The target was a DUF3168 domain-containing protein from Cohnella sp. AR92, or possibly one domain of it: MNFEEALTYELETIPGLSGKVYPISTPGKGAPYAQYQSSFGRQDKALAGHLVSKSIEGEINLFAKSYGELKDLENVAIALIVGFEQRTIGDDGPFVYEITYEQPVEMFESAPKLHRCVISFNVHI

The starting design was a 90-residue minibinder: LNLDYRKMSLEELVDAIFEAAGELGPAKLSPADLAQAKRIGVRQGREMLAEEGSESVTPEVAEFLLEPGASYFEIDAPDEYAARVLAAYQ

The two are predicted to dock like this:
Amino acid sequence: MNFEEALTYELETIPGLSGKVYPISTPGKGAPYAQYQSSFGRQDKALAGHLVSKSIEGEINLFAKSYGELKDLENVAIALIVGFEQRTIGDDGPFVYEITYEQPVEMFESAPKLHRCVISFNVHI
Amino acid sequence: LNLDYRKMSLEELVDAIFEAAGELGPAKLSPADLAQAKRIGVRQGREMLAEEGSESVTPEVAEFLLEPGASYFEIDAPDEYAARVLAAYQ
């Protein structure tokens, strides 16, 4: 499976997010849920015969009706993606050499009336 | 409480709204969560003001800030809460 499929697979293991991880757009109801988006991977090639890595930039958006629920999801999601390092993710998906993430940014979304957290990441596969 | 956002900084307004919501709502936030809620409110309020081209709090920003206040503190009657907090709102 590709990186995006593997990310969905892994995120859906989080309690409350089974069947609730969406690419690009959100459902507008049924919180809690997650949404992700990623860049097209950039292939970094150091030298002939060296390991060729692919760098993917992306973000995970978590949505919840309460702030406490959002924080719980945020903490579990961060622990999950940190745990990607040095393993194959998903069901026979890519091997992750390194993943980094930025300080999560929390906000309130007026239209859906949900608390939102954005986790920006960079992954090398 | 009878807040006049025209006489307040964004930080003062966020502080007052969330303290009022905390008195009116059944839910509690830890001191750390309350401080973070206020930082989020100020950041979002600043972003809205920048988009509007305003140096001072606008009715749209004041109205927006009531929503996270109601959510953080699980206020059941948001119209009553809004009327009590922003009596100077027009």

The site centered on a target strand carrying Glu106, Met107 and Phe108. Around it lay the target's Ser110 and Ser66 in loops, Lys113 and His115 on a strand, and Tyr67 and Lys71 on a helix. The binder faced this surface with its second and third helices. All structures and binding effects here were computed, not observed in experiments. Each mutant was built on the baseline, meaning the best design so far, and compared with it.

The first mutant was Ile40Ala/Gln44Ala, in the binder's second helix. Ile40 had rested on the target's Glu106 and Met107, while Gln44 touched Met107 and hydrogen-bonded to the backbone of Phe108. The pair was predicted to impair binding severely, and no reliable complex emerged. Alanine has little reach and no polar group, so this helix may have lost its hold on the strand.

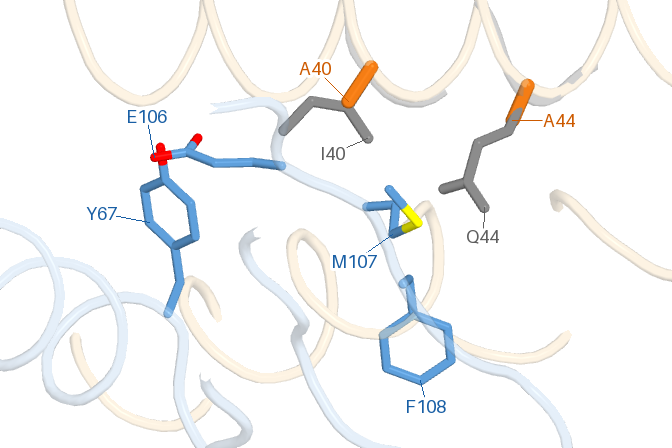
Ile40Ala/Gln44Ala overlaid on the baseline pose near the target's Glu106, Met107 and Phe108, with old side chains gray, new ones orange and target residues blue. These views use one predicted model apiece and draw its polar contacts as dashes; a bond that most other predictions lack is treated as absent in the text.

Gln36Tyr/Glu67Leu changed both helices. Gln36 had hydrogen-bonded to the target's Glu106, and the binder's Glu67 had touched Phe108 and hydrogen-bonded to Ser110. If I had to sum up the prediction, it'd be "much worse." The binder could not be placed with confidence. Leucine cannot hydrogen-bond to serine, and tyrosine may have been too bulky, but their effects were inseparable.

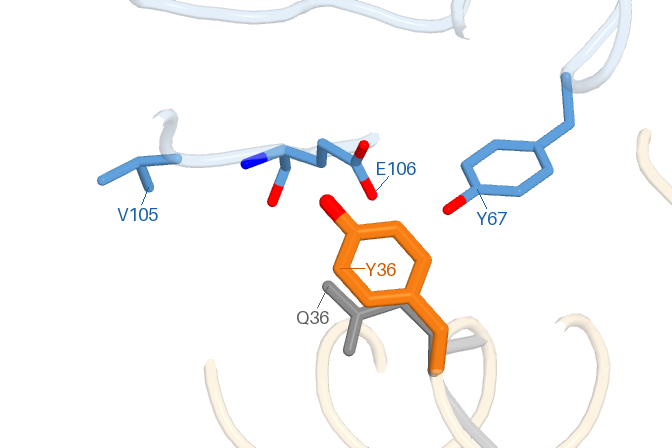
Gln36Tyr overlaid on the baseline pose, with the target's Tyr67, Val105 and Glu106.

Phe64Met/Tyr72Glu replaced two aromatics in the third helix. Phe64 had lain against the target's Ser110, and Tyr72 against its Tyr67 and His115. Modeling suggested that the binder lost a great deal of affinity, and its position became uncertain. Broad, rigid rings may cover these patches better than flexible chains do.

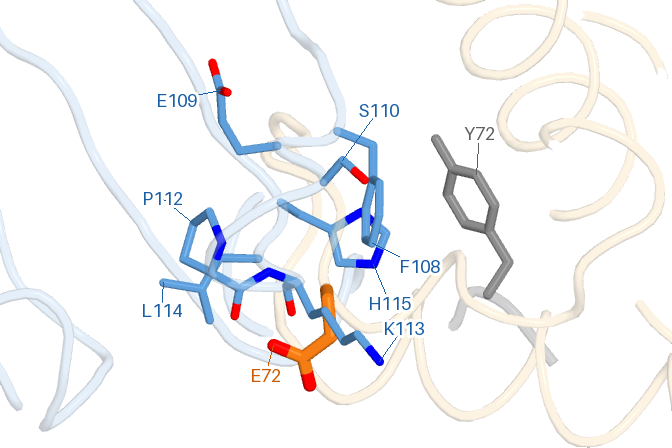
Tyr72Glu overlaid on the baseline pose, with target residues including Phe108, Ser110 and His115.

Gln44Glu/Phe64Lys put charges where the binder had met the target's Met107, Phe108 backbone and Ser110. The forecast for this pair against the target: strongly unfavorable. There was no trustworthy pose to inspect. Glutamate has nearly glutamine's shape but normally cannot donate a hydrogen bond, which could matter opposite a backbone carbonyl. Lysine also removed a ring.

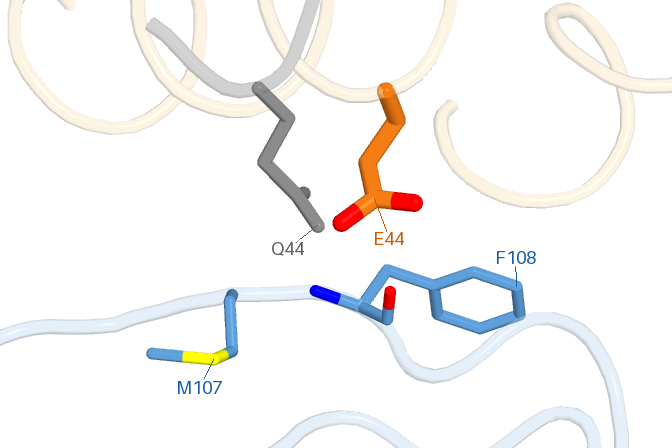
Gln44Glu beside the target's Met107 and Phe108.

Ile40Val/Tyr72Lys shortened the side chain over the target's Glu106 and Met107 and replaced the ring against its Tyr67 and His115. The computed effect on binding was highly detrimental, and the docking was unresolved. Valine differs from isoleucine by just one carbon, so I would suspect the more drastic lysine, though neither was tested alone.

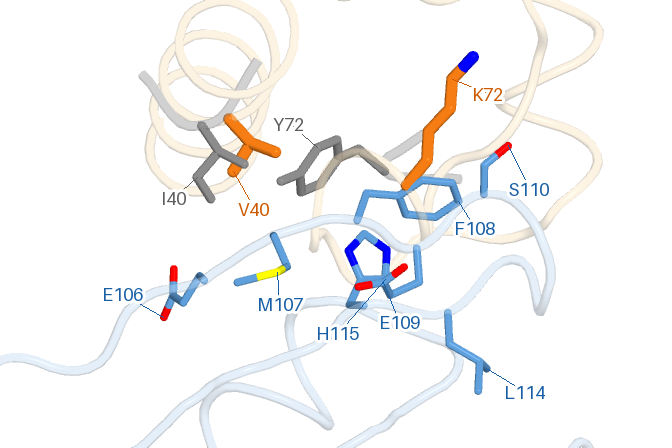
Ile40Val/Tyr72Lys overlaid on the baseline pose, with target residues including Glu106, Met107 and His115.

Gln36Leu/Gln44Met exchanged the amides that bonded to the target's Glu106 and Phe108 backbone for nonpolar chains. Given these mutations, the model expected greatly diminished binding and offered no dependable arrangement. Similar size was apparently not enough, perhaps because covering polar atoms without supplying a partner is costly. The starting design remained the baseline.

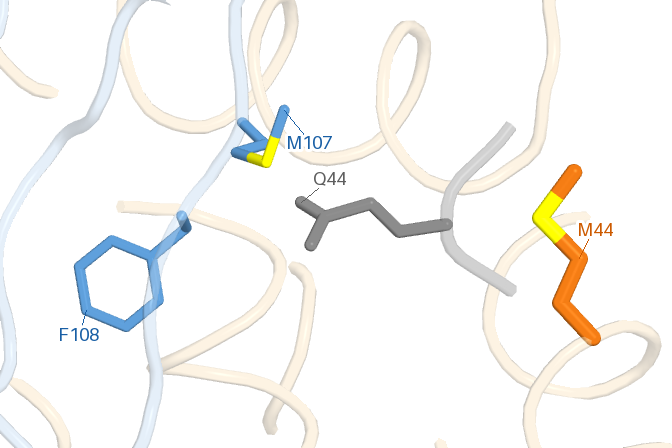
Gln44Met overlaid on the baseline pose, with the target's Met107 and Phe108.

Leu1Met/Pro68Met combined the binder's N-terminus, which had no lasting target contact, with a third-helix proline that sat on the target's Phe108. This pair was predicted to improve binding, and it became the baseline. Met68 stayed on Phe108 and Phe64 now reached that ring too, although Ile40 let go of Met107 and the binder's Glu67 lost Phe108 and Ser110. Met1 stayed clear of the target, making Met68 the likelier contributor. Methionine can mold itself around a ring, and it suits a helix better than proline.

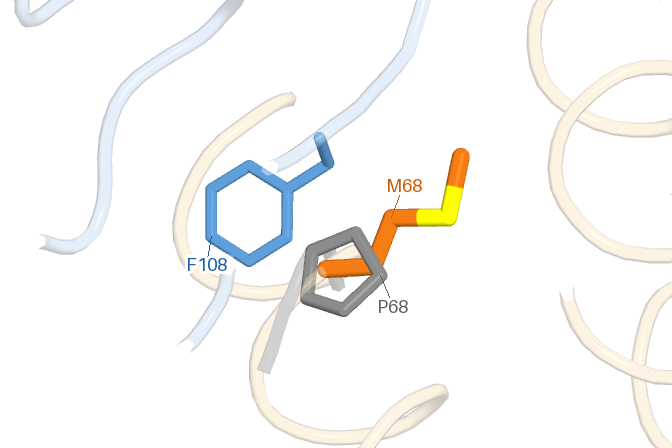
Pro68Met beside the target's Phe108.

Arg39Ala/Gly45Ala altered two second-helix residues, neither in regular contact with the target. In a word, the predicted result was "neutral," and the baseline was kept. The alanines made no lasting contacts either. Alanine generally steadies a helix more than glycine does, but no net benefit showed here.

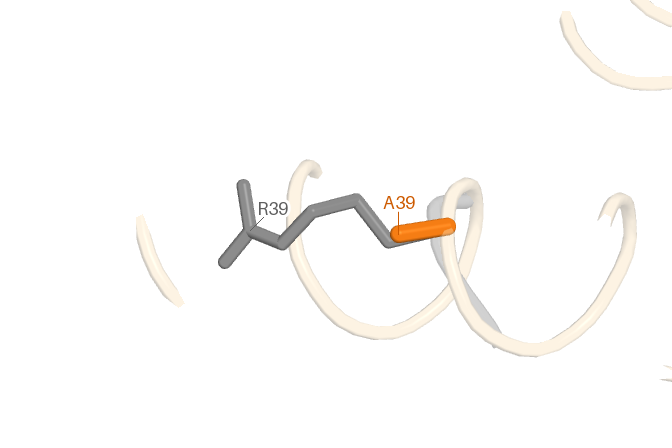
Arg39Ala, with no target residue close enough to draw.

Ile40Asn/Ala88Glu changed a residue that by now touched only the target's Glu106, plus a fourth-helix residue off the interface. Modeling suggested that the binder gained affinity, and both mutations joined Leu1Met/Pro68Met in the baseline. Asn40 still leaned on Glu106 and now hydrogen-bonded to it. The binder's Glu67 recovered Phe108 and Ser110 and added a salt bridge to Lys113. An amide is a more natural neighbor for a carboxylate than a hydrocarbon is, which may explain the gain, though an indirect effect of Glu88 could not be excluded.

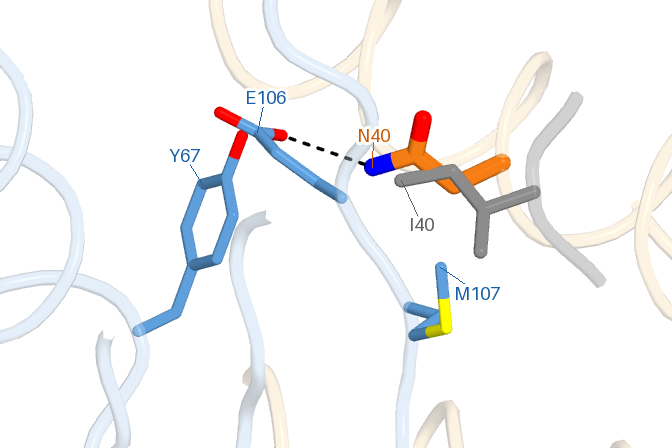
Ile40Asn with the target's Tyr67, Glu106 and Met107.

Asp33Lys/Glu67Asp reversed a second-helix charge against the target's Tyr67 and shortened the acid that reached its Phe108, Ser110 and Lys113. The computed verdict against this target: very unfavorable. Lys33 still touched Tyr67, but Asp67 only grazed Phe108 and Lys113 and no longer bonded to Ser110. A salt bridge from the binder's Asp79, in the fourth helix, to Lys113 also disappeared. Aspartate kept the charge but seemed to lack the reach.

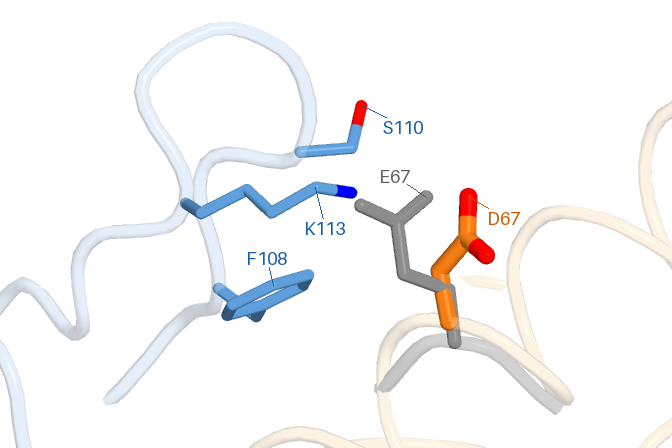
Glu67Asp with the target's Phe108, Ser110 and Lys113.

Ala37Thr/Glu74Asp worked at the margins. Ala37, in the second helix, had no consistent contact, and Glu74, in a loop, only brushed the target's Ser66. The predicted effect on binding was detrimental. Asp74 still skimmed Ser66 and Thr37 reached the target's Tyr67, but the binder's Asp33 lost that ring and its Asp79 lost Lys113. The branched threonine may have nudged the helix, gaining its contact at the expense of others.

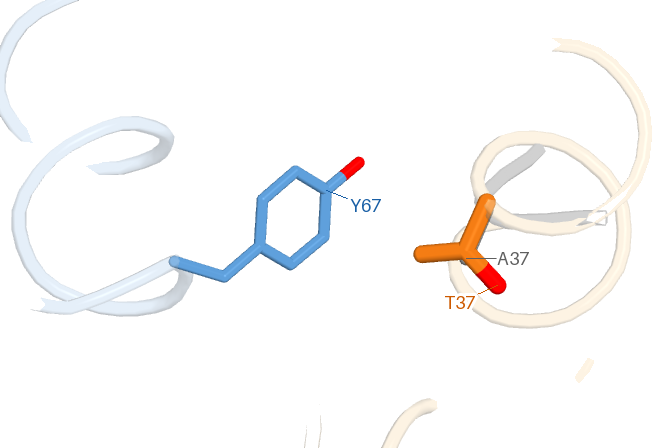
Ala37Thr beside the target's Tyr67.

Glu67Lys/Tyr72Ile replaced the binder's acid facing Phe108, Ser110 and Lys113, and its ring spanning the target's Tyr67 and His115. Here the model expected sharply diminished binding. Lys67 kept only a glancing contact with Phe108, and Ile72 held Tyr67 but not His115. The binder's Gln36 gained a hydrogen bond to the target's Lys71, while Asp33 slipped off Tyr67. Lysine was plausibly repelled by Lys113, and isoleucine looked too short to span both rings.

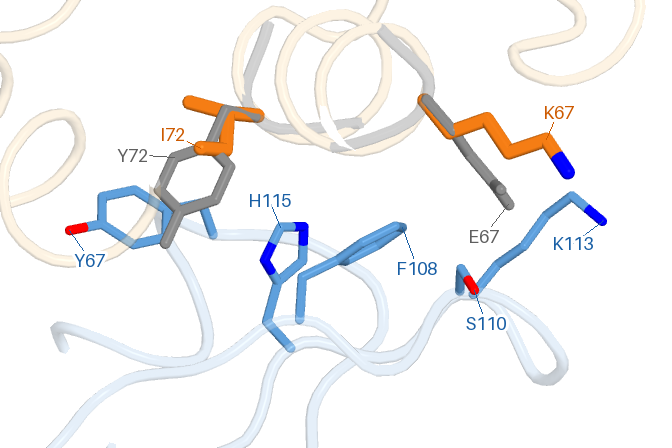
Glu67Lys/Tyr72Ile with the target's Tyr67, Phe108, Ser110, Lys113 and His115.

Phe64Gln/Tyr72Lys swapped out the rings covering the target's Phe108 and Ser110 at one end of the third helix and its Tyr67 and His115 at the other. This was expected to weaken binding drastically, and no convincing complex formed. As with Phe64Met/Tyr72Glu, flexible chains seemed poor substitutes for flat surfaces.

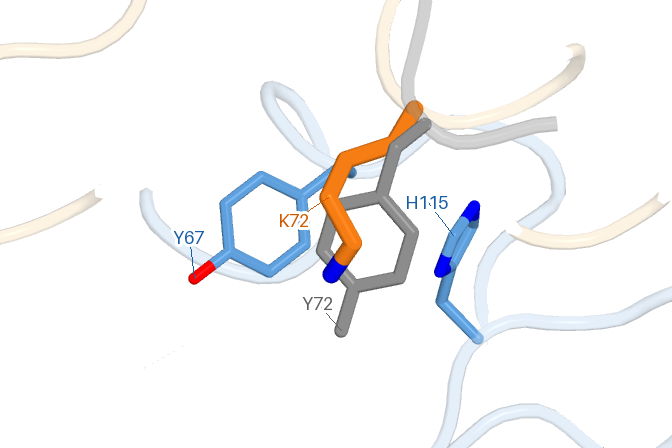
Tyr72Lys with the target's Tyr67 and His115.

Phe64Tyr/Glu67Arg added a hydroxyl to the ring on the target's Phe108 and Ser110 and reversed the charge paired with its Lys113. My one-word summary of the prediction would be "worse." Tyr64 kept the ring's contacts and added a hydrogen bond to the Phe108 backbone. Arg67 bonded to Ser110 but gave up the Phe108 contact and the salt bridge. Those losses may have outweighed the new bond, leaving tyrosine's own merit unsettled.

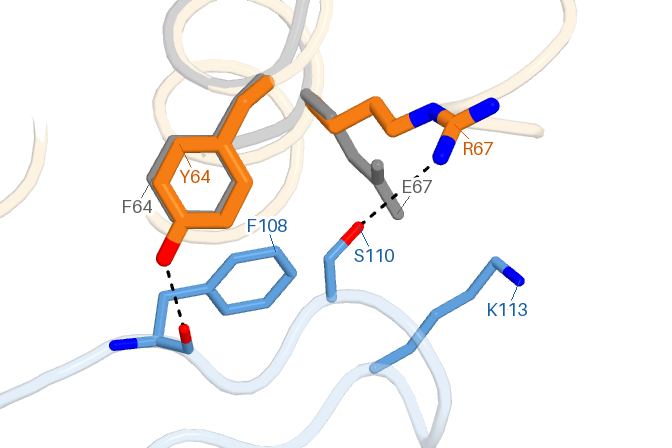
Phe64Tyr/Glu67Arg with the target's Phe108, Ser110 and Lys113.

Asn40His/Glu67Arg paired the same charge reversal with a change to the amide bonded to the target's Glu106. In the modeling, the binder lost much of its affinity. His40 still touched Glu106 but now bonded to its backbone, and Arg67 hardly met Phe108 or Ser110. The drop exceeded that of the previous mutant, so either histidine fitted poorly or Tyr64 had cushioned the arginine.

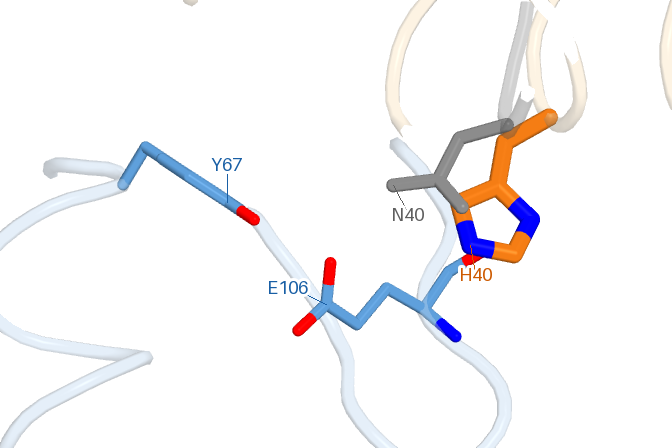
Asn40His with the target's Tyr67 and Glu106.

Gln44Leu/Tyr72Trp removed the amide that touched the target's Met107 and bonded to its Phe108 backbone, and enlarged the ring on its Tyr67 and His115. The prediction for this pairing: heavily unfavorable. The binder adopted a different pose, with Leu44 on Glu106 and Met107, and Trp72 hydrogen-bonded to the target's Tyr67 and resting on its Lys71. Losing the backbone bond may have let it slide, or the larger ring may have pushed it.

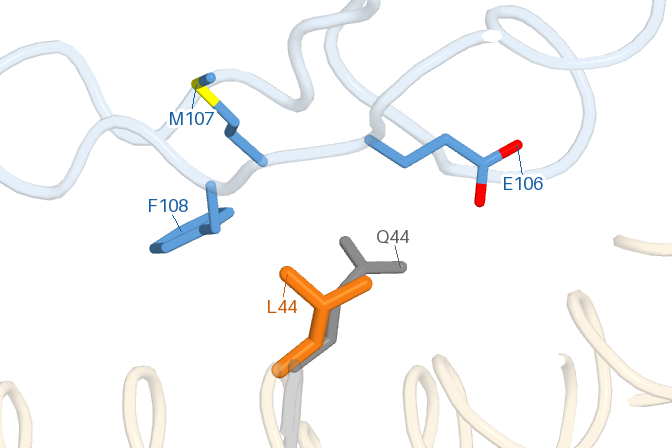
Gln44Leu with the target's Glu106, Met107 and Phe108, the baseline binder overlaid on the new pose.

The best design overall carried Leu1Met/Ile40Asn/Pro68Met/Ala88Glu. It was predicted to bind far better than the start, with a confidently modeled interface.

Its sequence was: MNLDYRKMSLEELVDAIFEAAGELGPAKLSPADLAQAKRNGVRQGREMLAEEGSESVTPEVAEFLLEMGASYFEIDAPDEYAARVLAEYQ

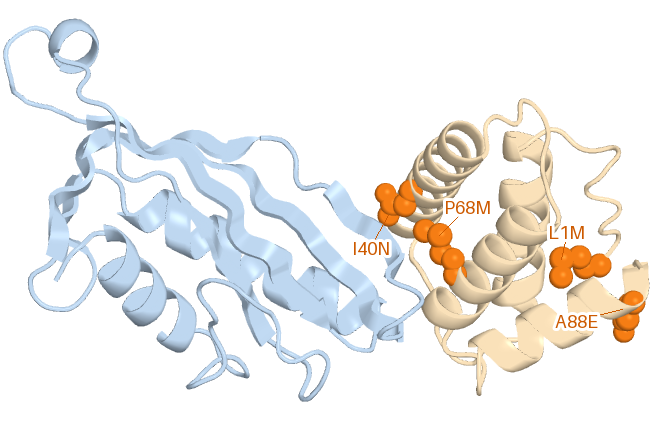
The final complex, with the target pale blue, the binder pale orange and the side chains that differ from the start as orange spheres.

Since every mutant changed two residues, lessons about single positions remained inferences. Along the target's strand, the predictions favored hydrogen-bonding side chains on the binder: Asn40 at Glu106, Arg43 (never varied) at the Glu106 backbone, and Gln44 at the Phe108 backbone. Over the Phe108 ring they favored nonpolar cover from Met68 and an aromatic at position 64.

At binder position 67 they favored glutamate, long enough to reach Ser110 and charged to pair with Lys113, which the binder's Asp79 also engaged. At position 72 they favored tyrosine, spanning the target's Tyr67 and His115. The binder's Leu29 and Asp33 also met that Tyr67, and its Ser71 touched Phe108 and bonded to His115.

By these predictions, the changes to avoid were an acidic or nonpolar residue at binder position 44, a flexible chain at 64, a shorter, nonpolar or positive residue at 67, and a charged, aliphatic or bulkier one at 72.